User: The target is a pyrin domain-containing protein from Cyprinoidei, possibly just one domain of it. Where does the starting nanobody sit on it?

Target sequence: MGIFSLILLVNSLKELLEAELKEFQWHLQKDHECISKSDMEKQNRVKTVDKIMACFRPEEAVKITVDILRKMNQNNLAEQLENKHKKGNV

Starting nanobody: EVQLVESGGGVVQPGGSLRLSCAASGFTLSDYLMAWYRQAAGIERELIASIYGEITRAYVDSVKGRFTISRDNSENTMYLQMNSLRAEDTGLYYCARLGDYSPYFDYWGQGTLVTVSS

Modelled complex:
Amino acid sequence: MGIFSLILLVNSLKELLEAELKEFQWHLQKDHECISKSDMEKQNRVKTVDKIMACFRPEEAVKITVDILRKMNQNNLAEQLENKHKKGNV
Amino acid sequence: EVQLVESGGGVVQPGGSLRLSCAASGFTLSDYLMAWYRQAAGIERELIASIYGEITRAYVDSVKGRFTISRDNSENTMYLQMNSLRAEDTGLYYCARLGDYSPYFDYWGQGTLVTVSS
């Protein structure tokens, strides 16, 4: 079921400052061939989620997001997202 | 002032169809994750469908294939097309907006009643 994963993803990206969102997008396009540099250029949170969901199953999208947040040293946010994903929706 | 107003509920026979509308004012629908919830008597509200961005739609298994969420940005209105309706789809249907600054839905409509009966 992907509806709760989508909500968790959207809520997690809302916690990022604009500079942090750019860092997230850089990791996203670097780590995953489905997402190109041009896909992420000047994209907002909404478009970022659209691209993630076009490329990945909802459960995979959450795991990818947790991984990137940890690479960014956003460890509390990563842990919160991972825990909520295991428990269901927010 | 943010407002959500549902309409389109009614009484239908099993196998029938209804289209619900959620007219939004005070904000732009396409900037937010929007959702439909339903509530049957004696049961907590159930999240059934959500819409985000241009392509992202999600459904719970019980409605997948039967219900379609959509949006008309020029009308600032969200829809729920409900086909192949069943008795268990009976309930009060709410539209809701996911909050900007909290993990919860912050604005809700008053609901529109759907009754599926013989």

Reply: The site spans two helical stretches of the target. One presents hydrophobic Ile3, Leu6, Ile7 and Val10, followed by polar Asn11 and Lys14. The other supplies Val46, Val49, Met53 and Ala54 alongside charged Lys47 and Asp50. All structures and binding effects described here are computed predictions, not measurements.

The binder's CDR2 covers the second stretch, where its Thr56 hydrogen-bonds to target Asp50. Binder Leu33 in CDR1, with Leu98 and Phe105 in CDR3, rests against the first stretch, and CDR3 also makes backbone hydrogen bonds with target Asn11 and Lys14. Numbering runs sequentially along each chain, without an antibody scheme.

User: What does G99D in the binder's CDR3 do as a first step?

Reply: It is predicted to be harmless, ranking about level with the start. Aspartate keeps glycine's backbone hydrogen bond to target Lys14 but forms no salt bridge with it, and binder Pro103 loses its bond to target Asn11. The substitution is not carried forward.

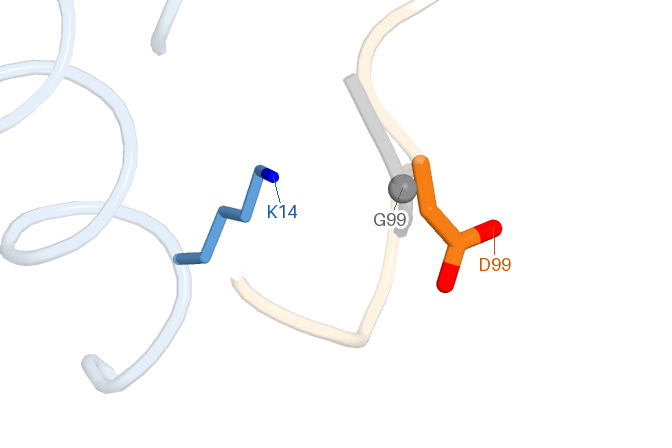
G99D beside target Lys14, with the old side chain in gray, the new one in orange and target residues in blue. Dashes in these pictures mark polar contacts in a single prediction; the text goes by what most predictions agree on, which may be fewer bonds.

User: And G99I at the same position?

Reply: That ranks lower and is dropped. The backbone bond to target Lys14 disappears, and isoleucine only grazes target Asn11. Binder Pro103 also loses its bond to Asn11, and binder Ser50 its contact with target Ile3. A branched, hydrophobic side chain may distort this part of the loop.

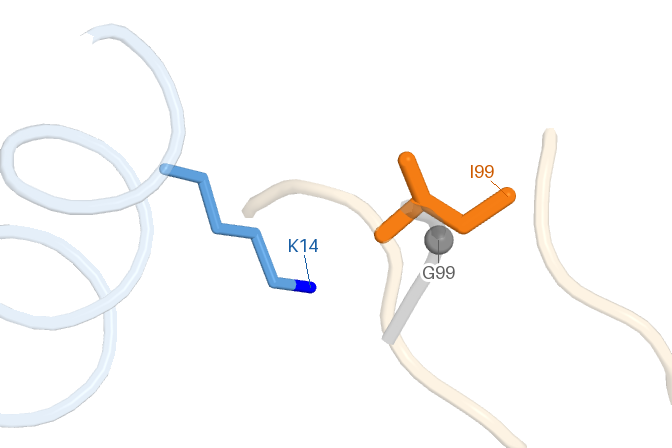
G99I shown with target Lys14.

User: How does G53K in CDR2 fare?

Reply: It is predicted to weaken binding greatly, so the starting design stays. Binder Gly53 lies just within reach of target Val46 and Asp50, and with lysine the nanobody cannot be placed reliably. Despite the nearby negative charge, there may be no room for a long side chain, or the turn may need glycine's flexibility.

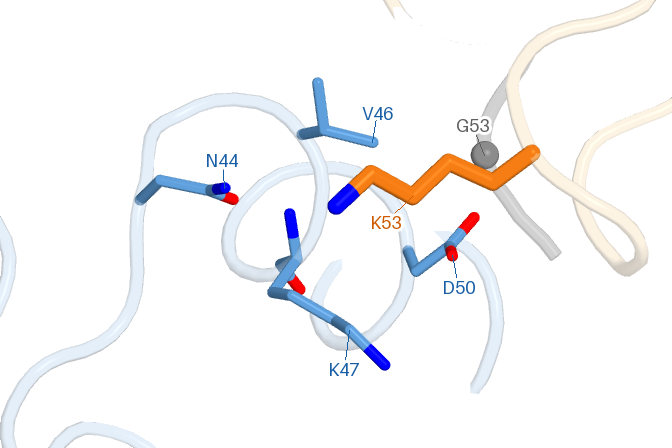
G53K laid onto the earlier design's pose, with target Asn44, Val46, Lys47 and Asp50.

User: What about A58I, further along CDR2?

Reply: The ranking hardly moves, and alanine stays. Isoleucine extends the contact from target Ile3 to Gly2 and Leu6. Meanwhile CDR3 trades two backbone hydrogen bonds for a salt bridge and packing with target Lys14, so gains and losses may cancel.

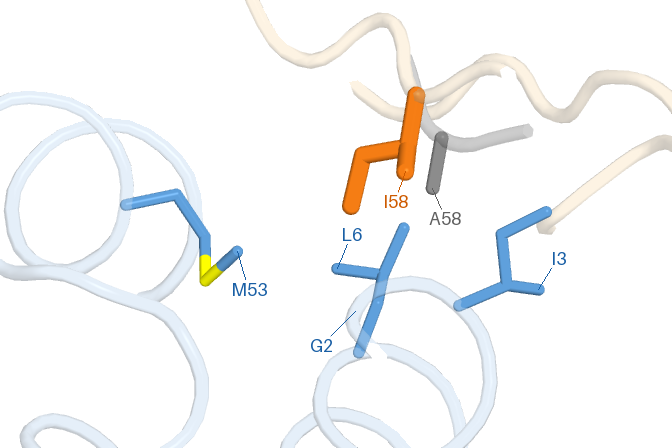
A58I among target Gly2, Ile3, Leu6 and Met53.

User: What happens with D100E in CDR3?

Reply: It is predicted to be helpful, and this becomes the best design so far. Glutamate carries the same charge on a longer side chain, which might suit the positive target Lys14. However, both residues only brush that lysine, so the contacts do not explain the gain.

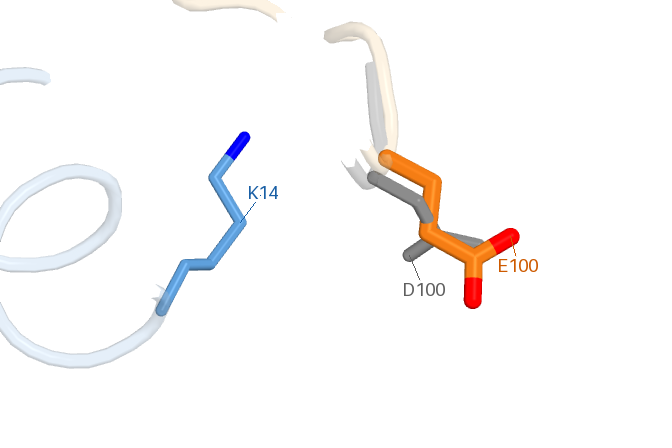
D100E next to target Lys14.

User: With Glu100 in place, what does T56L in CDR2 do?

Reply: It ranks far lower and is discarded. Binder Thr56 nestles against target Leu6 and Met53 while hydrogen-bonding to Asp50 through both backbone and side chain. Leucine keeps that packing and adds target Val49, but both bonds vanish. The extra hydrophobic contact apparently cannot repay depriving a charged group of its partner.

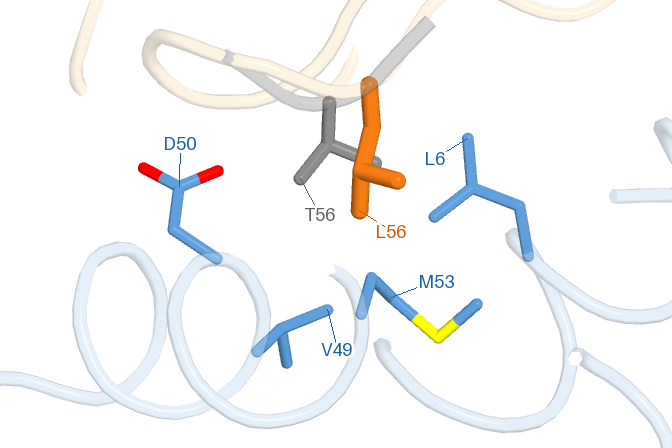
T56L with target Leu6, Val49, Asp50 and Met53.

User: And T56I/G99S/E100D, across CDR2 and CDR3?

Reply: Together they are predicted to be very harmful, and none is kept. Isoleucine branches like threonine but lacks its hydroxyl, and it touches target Asp50 without hydrogen-bonding. Binder Ile55 loses its backbone bond to Asp50 too. Binder Ser99 retains the bond to target Lys14, while Asp100 undoes the earlier helpful substitution. The lost Asp50 bonds are a plausible cause, though this step cannot separate the three effects.

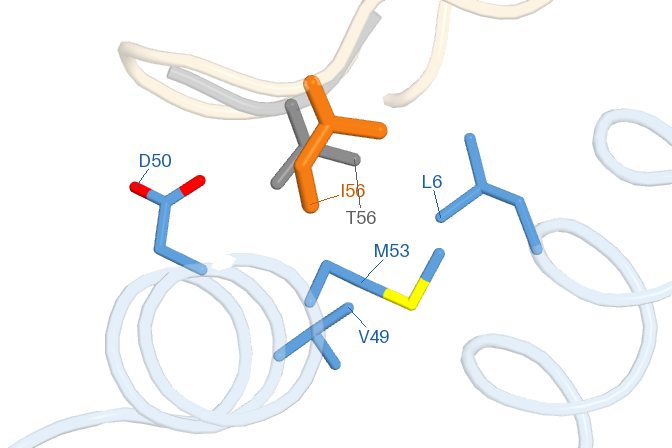
T56I with target Leu6, Val49, Asp50 and Met53.

User: How does L33F in CDR1 compare?

Reply: It is predicted to strengthen binding, so Phe33 joins Glu100 in the best design so far. Phenylalanine meets the same target residues as leucine: Leu6, Ile7 and Val10. Its broad ring probably covers this hydrophobic patch more fully, even though binder Ser50 slips away from target Ile3.

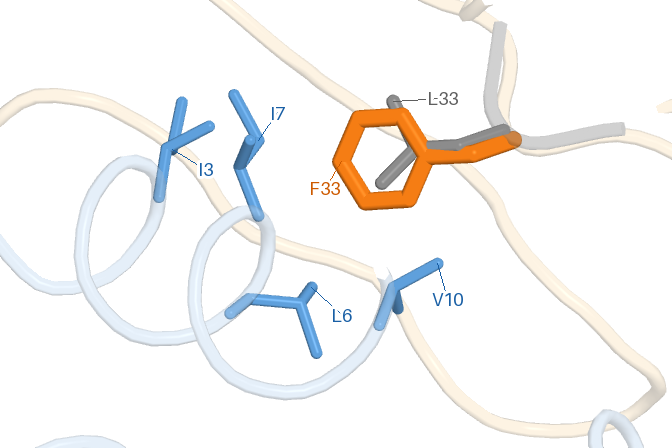
L33F facing target Ile3, Leu6, Ile7 and Val10.

User: What comes of F33L/Y59E/L98D, one in each CDR?

Reply: The variant ranks far lower and is set aside. Beforehand, binder Phe33 and Leu98 both lie against target Ile7, while binder Tyr59 skims target Ile3. Afterwards, the modelled complex is too uncertain to read. Putting aspartate against a hydrophobic patch is probably costly, but losing the ring at position 33 or adding a charge at 59 could also contribute.

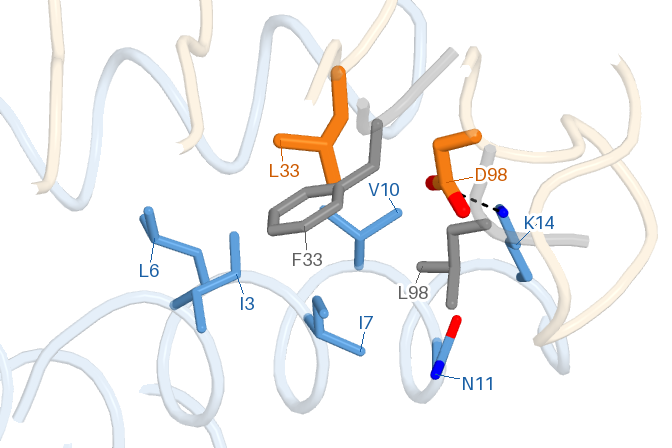
F33L and L98D with target Ile3, Leu6, Ile7, Val10, Asn11 and Lys14.

User: And E54G/I55G/L98F, in CDR2 and CDR3?

Reply: This set is predicted to weaken binding sharply and is not adopted. Binder Glu54 and Ile55 start with backbone bonds to target Asp50, and binder Leu98 rests on target Ile7, but the variant has no dependable placement. Two new glycines beside Gly53 may leave CDR2 too floppy, or phenylalanine may crowd the helix.

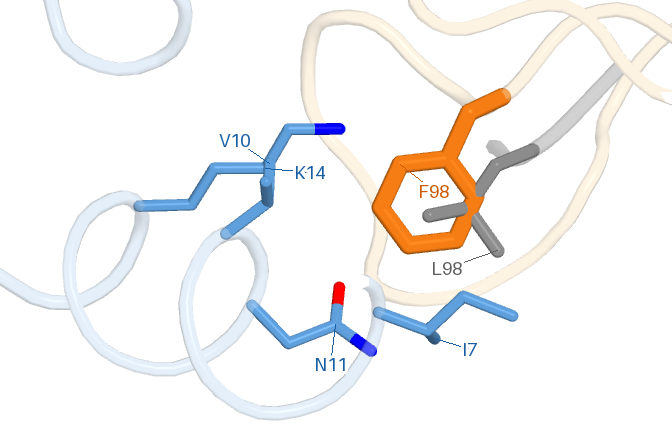
L98F near target Ile7, Val10, Asn11 and Lys14.

User: What does Y59L in CDR2 do alone?

Reply: It is predicted to be harmless but brings no gain, so tyrosine remains. Either side chain makes only glancing contact with target Ile3, which suggests that this position contributes little to the interface.

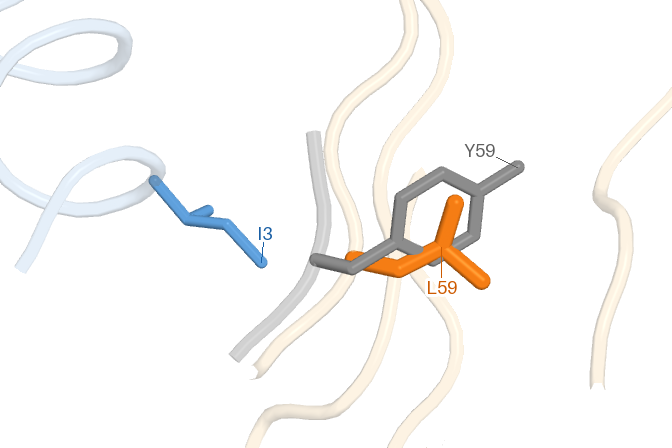
Y59L beside target Ile3.

User: What about G99W in CDR3?

Reply: Tryptophan ranks far lower, and glycine stays. Where glycine makes a backbone bond to target Lys14, the variant yields no trustworthy arrangement of the two proteins. Since aspartate is tolerated here and isoleucine is not, the likely problem is hydrophobic bulk in the loop.

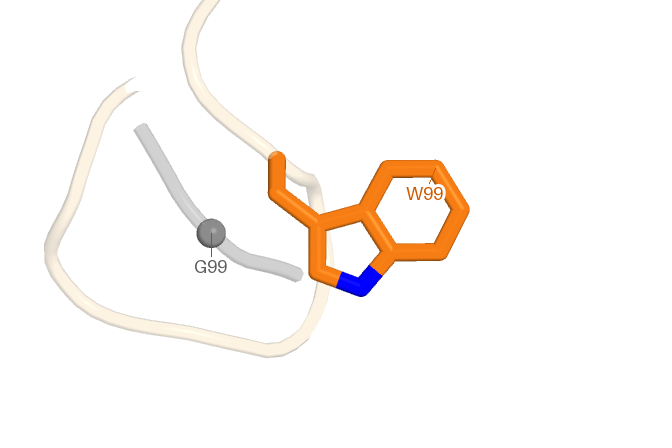
G99W, with no target residue close enough to be drawn.

User: How does Y52I/I55H/A58L, all in CDR2, turn out?

Reply: It ranks higher, and all three enter the best design so far. Binder Ile52 keeps tyrosine's contacts with target Val46 and Val49, exchanging Val10 for Asp50. Binder His55 preserves the backbone bond to target Asp50 and the packing against Asp50 and Ala54. Binder Leu58 reaches target Leu6 as well as Ile3.

Elsewhere, binder Asp31 gains a backbone hydrogen bond with target Asn44 and a salt bridge with Lys47, and binder Ser50 regains target Ile3. The loop may fit the two helices more closely, but no single substitution can take the credit.

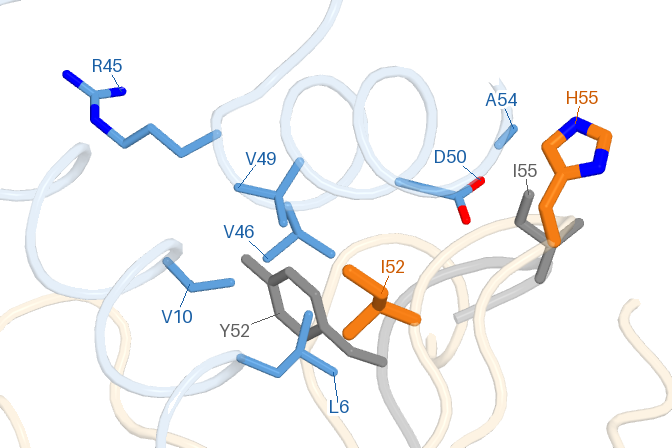
Y52I and I55H with target residues including Val10, Val46, Val49, Asp50 and Ala54.

User: On that design, what is the effect of T56K in CDR2?

Reply: It is predicted to be very harmful, so threonine is retained. Lysine might seem a natural partner for target Asp50, yet it forms no salt bridge and loses both hydrogen bonds. It also leaves target Leu6, keeping only Met53. As with leucine and isoleucine, the missing feature appears to be a compact side chain with a well-placed hydroxyl.

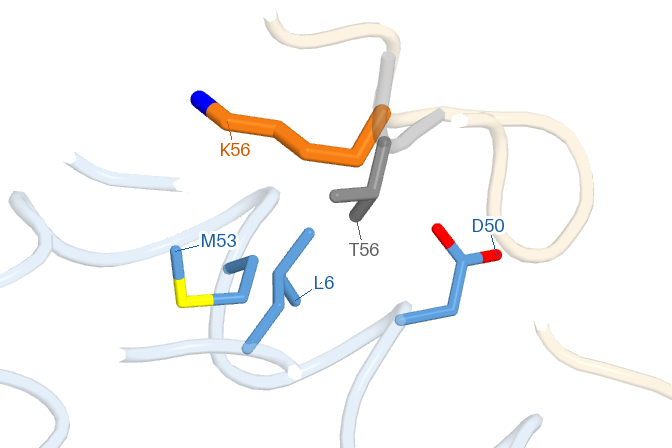
T56K with target Leu6, Asp50 and Met53.

User: And I52R in the same loop?

Reply: Arginine is predicted to weaken binding severely and is rejected. Binder Ile52 sits against target Val46, Val49 and Asp50, whereas the variant gives no reliable model of the complex. Tyrosine and isoleucine both offer the valines a nonpolar surface, and a long, charged side chain probably fits poorly there.

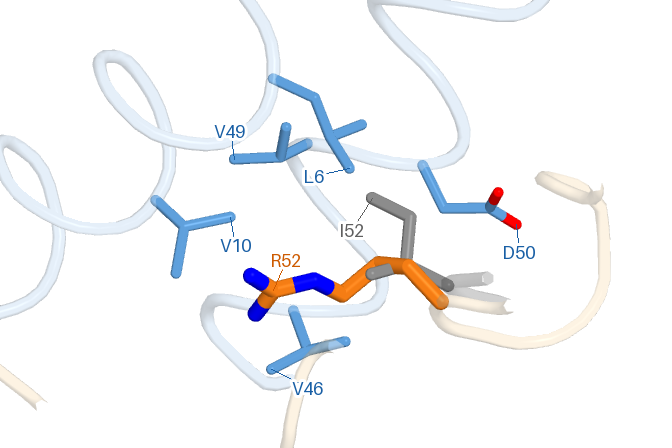
I52R among target Leu6, Val10, Val46, Val49 and Asp50.

User: What does F33M in CDR1 do?

Reply: It ranks lower, so phenylalanine stays. Both side chains touch target Leu6 and Ile7, but with methionine, binder Asp31 loses its links to target Asn44 and Lys47, and binder Leu98 leaves Ile7. New CDR2 contacts with target Gly2 and Leu6 do not appear to compensate. The rigid ring may hold its surroundings in place better than flexible methionine.

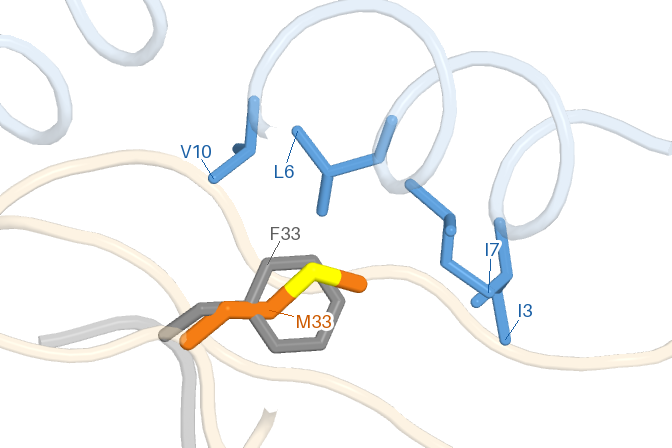
F33M facing target Ile3, Leu6, Ile7 and Val10.

User: Which design is best overall?

Reply: The one carrying L33F/Y52I/I55H/A58L/D100E. It ranks far higher than the start, and its interface is predicted with confidence.

Final nanobody: EVQLVESGGGVVQPGGSLRLSCAASGFTLSDYFMAWYRQAAGIERELIASIIGEHTRLYVDSVKGRFTISRDNSENTMYLQMNSLRAEDTGLYYCARLGEYSPYFDYWGQGTLVTVSS

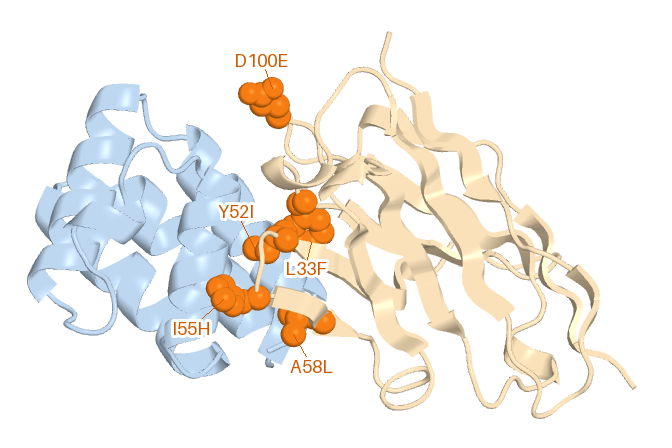
The whole final complex, with the target in pale blue, the binder in pale orange and side chains that differ from the start as orange spheres.

User: What does this target want from a binder?

Reply: The predictions favor hydrophobic cover for target Ile3, Leu6, Ile7 and Val10, supplied by binder Phe33, Leu47, Leu58, Leu98 and Phe105. At position 33, the aromatic ring outranks leucine and methionine. Target Val46 and Val49 suit a nonpolar partner such as binder Ile52.

They also favor hydrogen bonds around target Asp50, from the binder's backbone at positions 54 to 56 and the hydroxyl of Thr56. At the edges, binder Asp31 pairs with target Lys47, and CDR3 makes backbone bonds with target Asn11 and Lys14. Glutamate is preferred to aspartate at binder position 100, for unclear reasons.

In the binder, the predictions argue against replacing Thr56, putting hydrophobic bulk at position 99, or placing long, positive side chains at 52, 53 or 56 simply because target Asp50 is near. Charge at 98 and glycines at 54 and 55 also look risky, though that evidence comes only from combined substitutions.